Engineer: What is the target?

Analyst: A DUF429 domain-containing protein from Venatoribacter cucullus, possibly just one domain of it. The site is a largely hydrophobic patch of helices and loops beside a strand.

Engineer: Here is the target: MTAAVVFCHPTWQFECYPHPSLIECFGLPERLLYKKGDVAAKKSGQIQLANLLRQLEHSPRLPFVIGPEWAELLDAERIQGLRGKALKSNEDALDALVCLYIAALYALGSSGRLYGDTEQGYIWVPTGLCC

And the starting 94-residue minibinder: EEEGYKLVLDNDFPVIIPKGEPADSEDFYRRYIIIIFAALLVLFSKSPKLRRRVVRMFQKYLEKFSKNPSAREEAIEIAQEILKEFKKFIKKEQ

Analyst: Every structure and outcome here is a model's prediction, not a laboratory measurement. Substitutions are always in the binder, and the residues they touch are the target's.

Engineer: Which way does affinity shift with L9Y, K19R, L43R and K46R? Strand residue L9 pairs with the backbone of V65 and G67 and touches W70. K19 meets P63, L43 meets C99, and K46 grazes D92.

Analyst: Downward, by prediction, with no reliable pose. Tyrosine may crowd the strand, or R43 may put charge against a nonpolar surface.

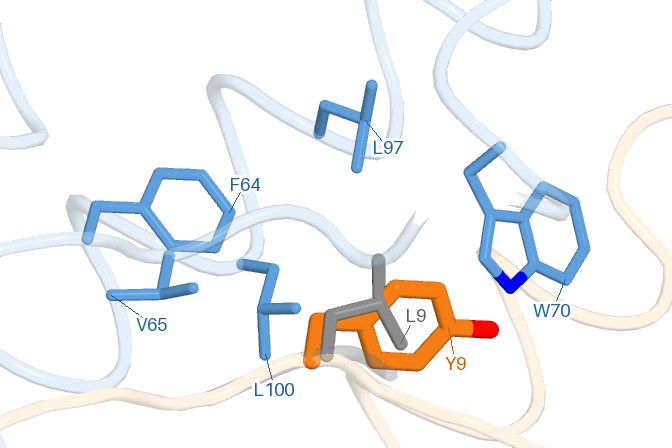
L9Y near target V65, W70 and L100, with the old side chain gray, the new one orange and target residues blue. Here and below, any dashes link polar atoms that lie close in one sampled model; a bond that most other predictions lack is treated as absent in the text.

Engineer: Say we make L7V, L9M and E77M instead. Gain, loss or no change? L7 lies against L62, F64, L100, Y101 and A104, pairing with the backbone of P63 and V65. E77 has no steady contact.

Analyst: A predicted loss, without a convincing pose. Valine may underfill that hydrophobic pocket.

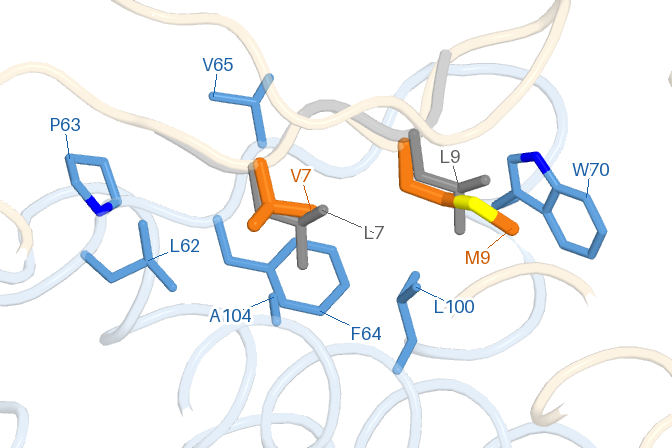
L7V and L9M near target F64, W70 and L100.

Engineer: What would you expect from E1I, K6L and L7Q? E1 brushes L108, K6 rests on P63, and L7 occupies the pocket.

Analyst: Expect weaker binding; the placement is uncertain. Burying glutamine's polar amide is a plausible cost.

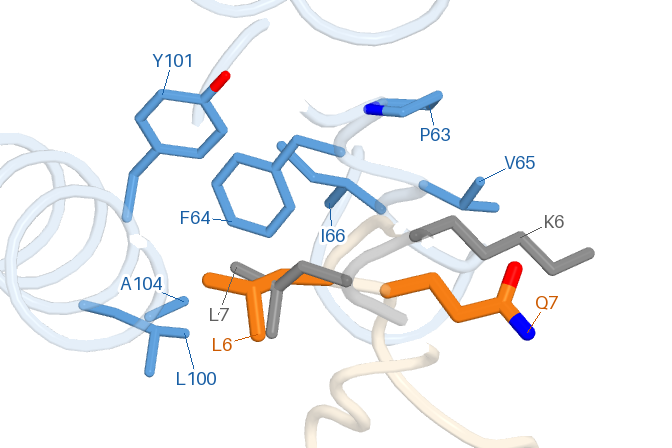
L7Q and K6L, laid onto the earlier pose, near target P63, F64 and Y101.

Engineer: How is binding affected by L9N, I36T, I78G and I82L? L9 touches W70, helix residue I36 touches A104, and the other two lack steady contacts.

Analyst: Negatively, in the model, with no dependable pose. Two nonpolar contacts turn polar, and glycine may loosen the third helix.

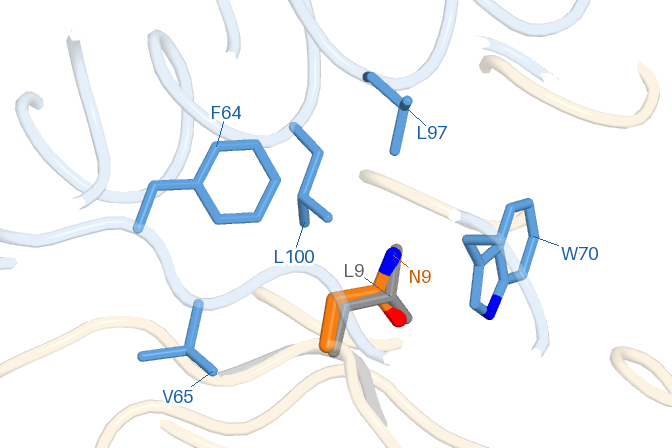
L9N near target V65, W70 and L100.

Engineer: Predict the direction for L7F, V42N and K46A. L7 sits in the pocket, while V42 only skims W12 and K46 skims D92.

Analyst: Sharply upward in predicted affinity, making this the best design so far. F7 keeps leucine's contacts, perhaps filling the pocket better. N42 meets A96, and A46 lies against D92 and A93, its backbone hydrogen-bonding to S89. The pose shifts, bringing I35 onto A103 and A39 onto L100 while some other contacts lapse. No single substitution can take the credit.

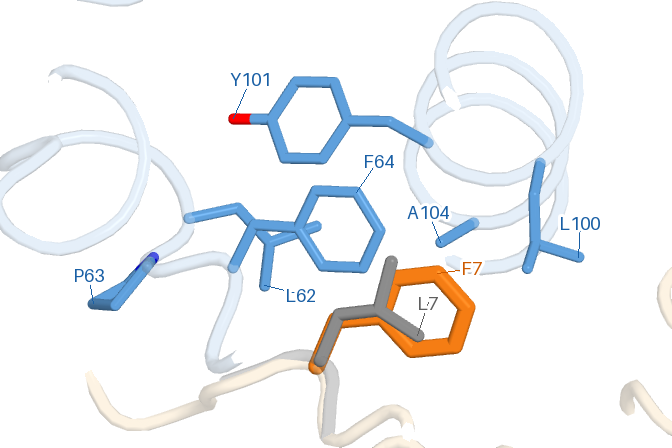
L7F among target L62, F64, L100, Y101 and A104.

Engineer: Say we add K6E, N11E, L41K and V55I. Gain or loss? K6 touches P63, N11 touches E69, L41 touches V5, and V55 has no steady partner.

Analyst: A predicted gain, so this becomes the best design so far. K41 hydrogen-bonds to the backbone of T11, which may help. E6 stays on P63 and I55 stays off the target. E11 sits near the like-charged E69, so the contacts explain only part of the result.

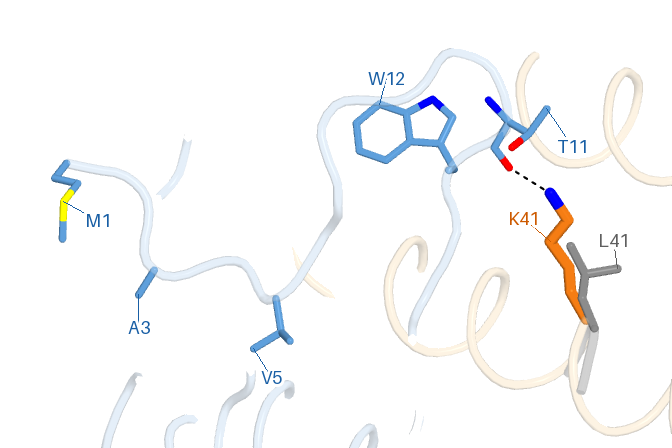
L41K near target V5, T11 and W12.

Engineer: What would you expect from A38L, S47I and E93N on that design? A38 lies against F14, S47 grazes S89, and E93 has no lasting contact.

Analyst: Expect much weaker binding, with no credible pose. Position 38 may have room only for a small side chain.

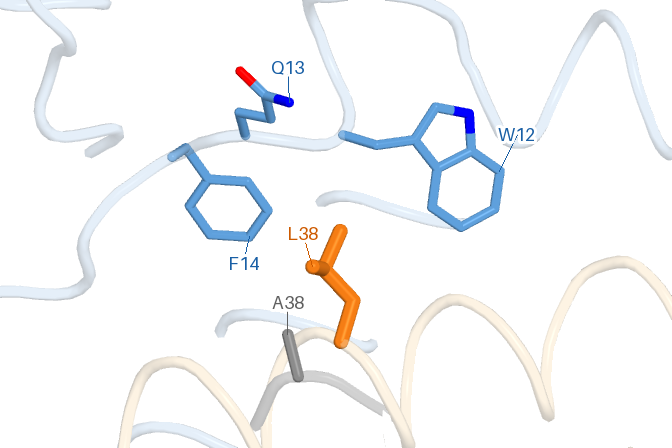
A38L beside target W12, Q13 and F14.

Engineer: How is binding affected by E11K, Y32D, L40I and R53Y? E11 adjoins E69, Y32 touches A107, and L40 touches L100. R53 lies on W70, forms a salt bridge with E72 and hydrogen-bonds to E69's backbone.

Analyst: Very negatively, as modelled. The pose shifts, K11 hardly reaches E69, and D32 and I40 lose contact. Y53 keeps W70 but neither polar bond. Those losses probably outweigh any relief of charge repulsion.

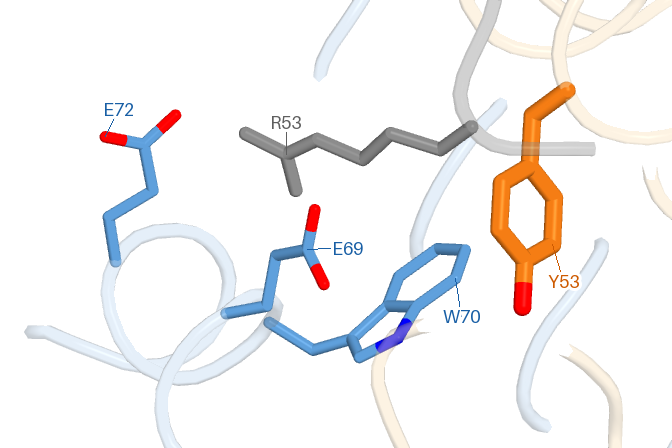
R53Y near target E69, W70 and E72.

Engineer: Which way does affinity go with A39L, Q59K and L83M? A39 touches F14 and L100; the others have no steady partners.

Analyst: Far downward, by prediction. L39 touches the target's F7, F14 and A103, and M83 reaches W70, but L9 loses L100 and I36 loses A103 and A104. The larger side chain may prop the helix away.

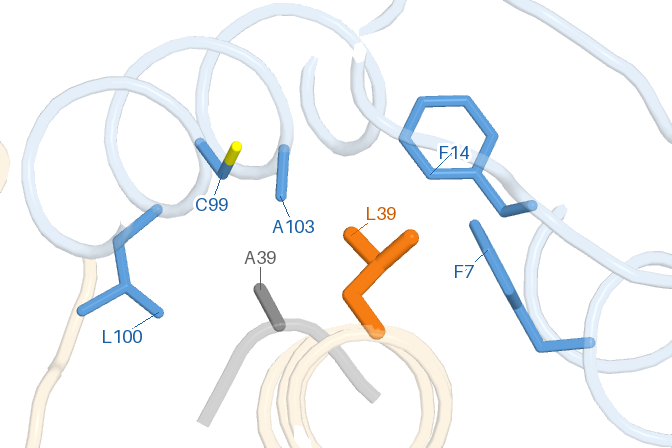
A39L near target F14, L100 and A103.

Engineer: Gain or loss with F7M, K49Y and M57F? The binder's F7 fills the pocket, K49 forms a salt bridge with E72, and M57 touches W70.

Analyst: A large predicted loss, with no trustworthy pose. Flexible methionine may fit less snugly than the ring, and tyrosine cannot supply the salt bridge.

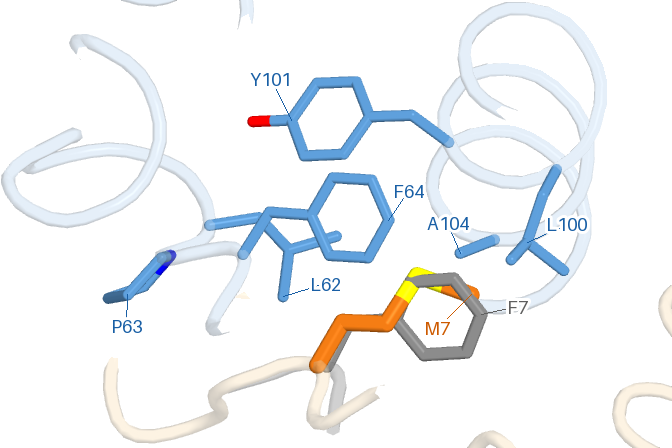
F7M among target L62, F64, L100 and Y101.

Engineer: What would you expect from I35E, I36T, L40V and R53I? I35 touches A103 and Y106, I36 touches A103 and A104, L40 meets L100, and R53 engages E69, W70 and E72.

Analyst: Expect far weaker binding; no clear pose emerges. The helix's hydrophobic face becomes smaller and more polar while R53's bonds go, and either could matter.

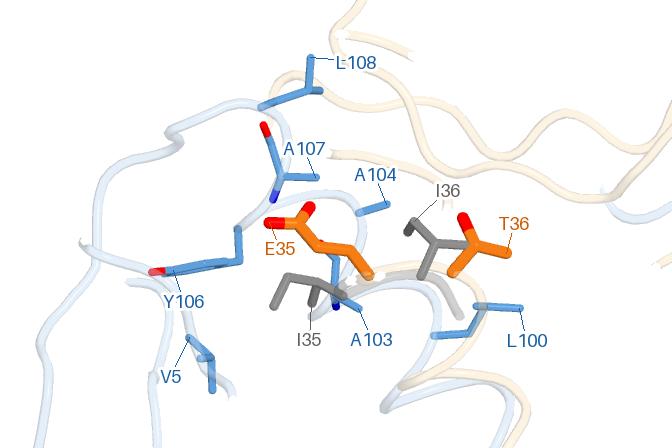
I35E and I36T, laid onto the earlier pose, near target A103, A104 and Y106.

Engineer: How is binding affected by E1K, E11R, I35F and A46L? E1 brushes G109, E11 adjoins E69, I35 meets A103 and Y106, and A46 meets D92 and A93.

Analyst: The prediction is strongly negative, with the placement unresolved. Extra bulk at 35 or 46 may keep the helices apart.

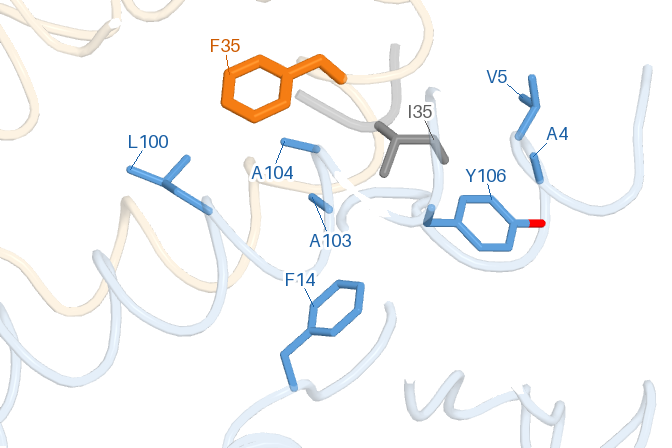
I35F near target F14, A103 and Y106.

Engineer: Predict the direction for F7Y, I35E and N42H. F7 is in the pocket, I35 touches A103 and Y106, and N42 touches A96 and hydrogen-bonds to F14's backbone.

Analyst: Steeply downward in computed affinity. Y7 keeps the same contacts, though burying its hydroxyl may be costly. E35 retains only Y106, H42 only A96, and I36 loses A104. The lost packing and hydrogen bond could both contribute.

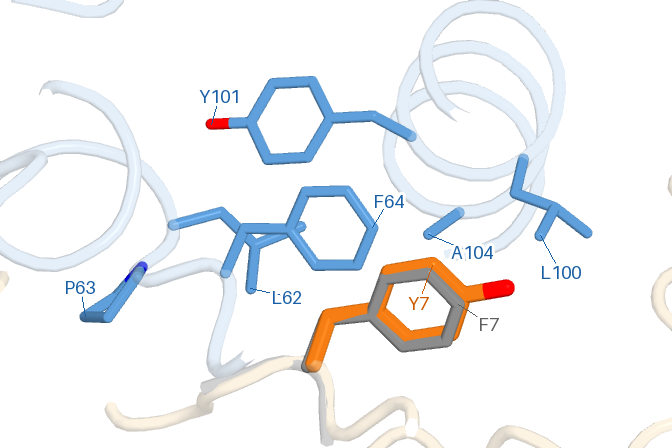
F7Y among target L62, F64, L100 and Y101.

Engineer: Say we make E6D, I35L and A39Y. Gain or loss? E6 rests on P63, I35 on A103 and Y106, and A39 on F14 and L100.

Analyst: A heavy modelled loss, with no settled pose. Like leucine, tyrosine may be too big at 39.

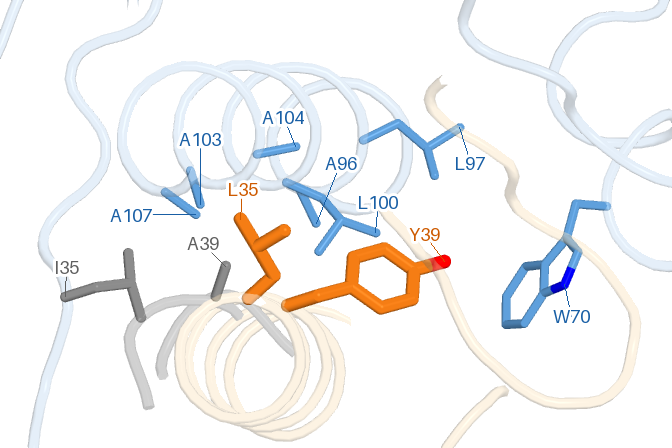
I35L and A39Y, laid onto the earlier pose, near target A96, L100 and A103.

Engineer: What would you expect from L9V, A46L and L50Y? L9 now touches F64, W70 and L100, A46 meets D92 and A93, and L50 meets W70.

Analyst: Expect much weaker binding and an uncertain pose. Valine may leave a gap, while the larger replacements may crowd the target.

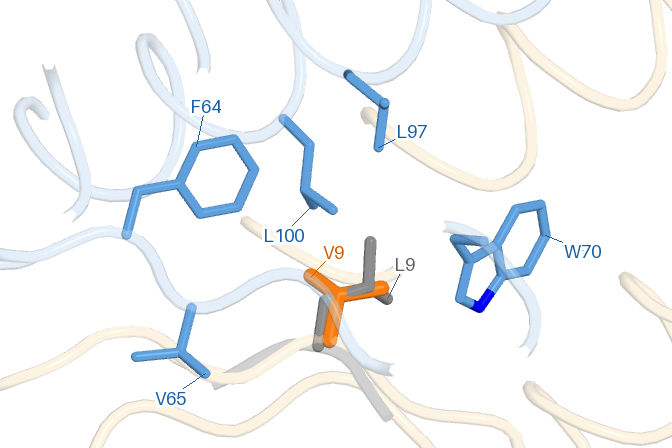
L9V near target F64, W70 and L100.

Engineer: How is binding affected by E6L, A38F and M57L? The original residues touch P63, F14 and W70, respectively.

Analyst: Very negatively, by prediction, without a reliable pose. A38F again suggests limited room, though it is not isolated.

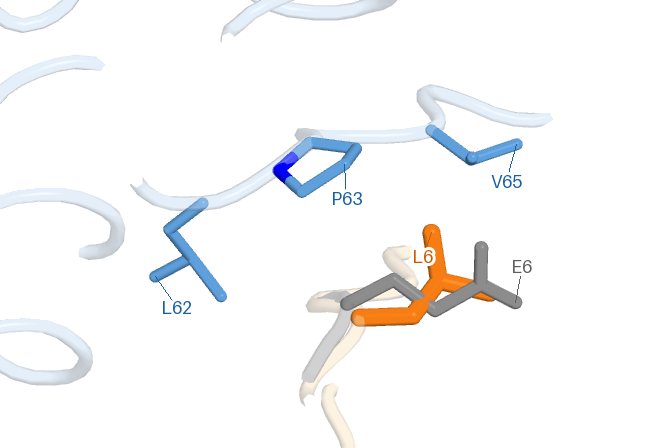
E6L near target L62, P63 and V65.

Engineer: Which way does affinity shift with L9Y, E11R and Y32V? L9 sits among F64, W70 and L100, E11 adjoins E69, and Y32 covers A107.

Analyst: Far downward in the model, with no convincing pose. Tyrosine may fit poorly at 9 and valine may fall short of A107, masking any attraction between R11 and E69.

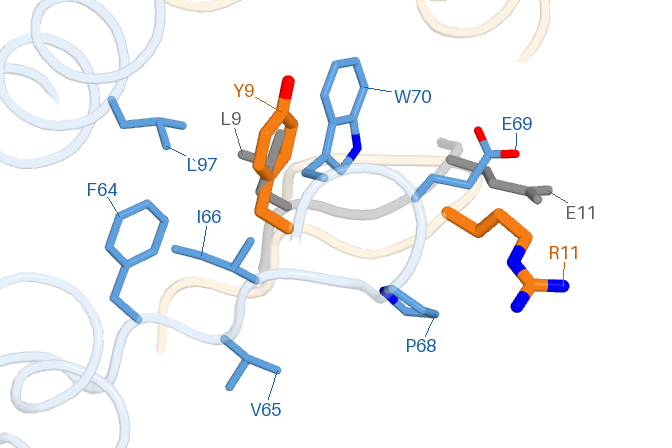
L9Y and E11R near target F64, E69 and W70.

Engineer: Which design is best overall?

Analyst: The one carrying K6E, L7F, N11E, L41K, V42N, K46A and V55I. Its modelled interface is confident, and it is predicted to bind far better than the start: EEEGYEFVLDEDFPVIIPKGEPADSEDFYRRYIIIIFAALKNLFSASPKLRRRVIRMFQKYLEKFSKNPSAREEAIEIAQEILKEFKKFIKKEQ

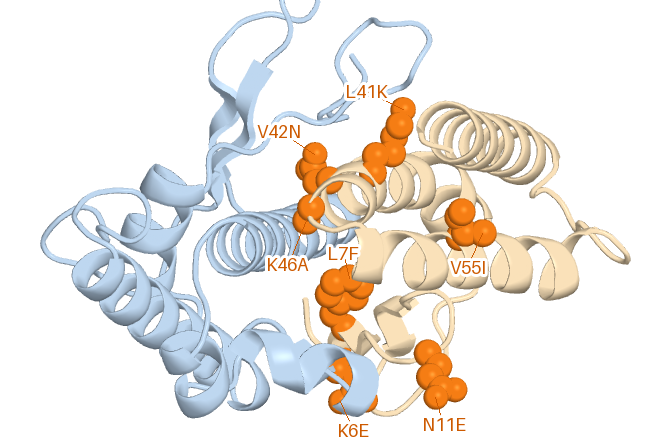
The final complex, with the target pale blue, the binder pale orange and side chains that differ from the start as orange spheres.

Engineer: What does this target want from a binder?

Analyst: The predictions favor a strand paired with the target's P63, V65 and G67, with phenylalanine at binder position 7 and leucine at 9 for hydrophobic packing. Alongside it, they favor a helix with nonpolar I35, I36 and L40, an aromatic at 32, and small alanines at 38, 39 and 46. Around the edge, K41 and N42 hydrogen-bond to the target's backbone, K49 and R53 pair with its E72, and L50 and M57 cover its W70.

Since substitutions come in groups, each preference is an inference. The predictions argue against smaller or polar residues at 7 and 9, bulk at the three alanines, charge at 35, and giving up the salt bridges to E72.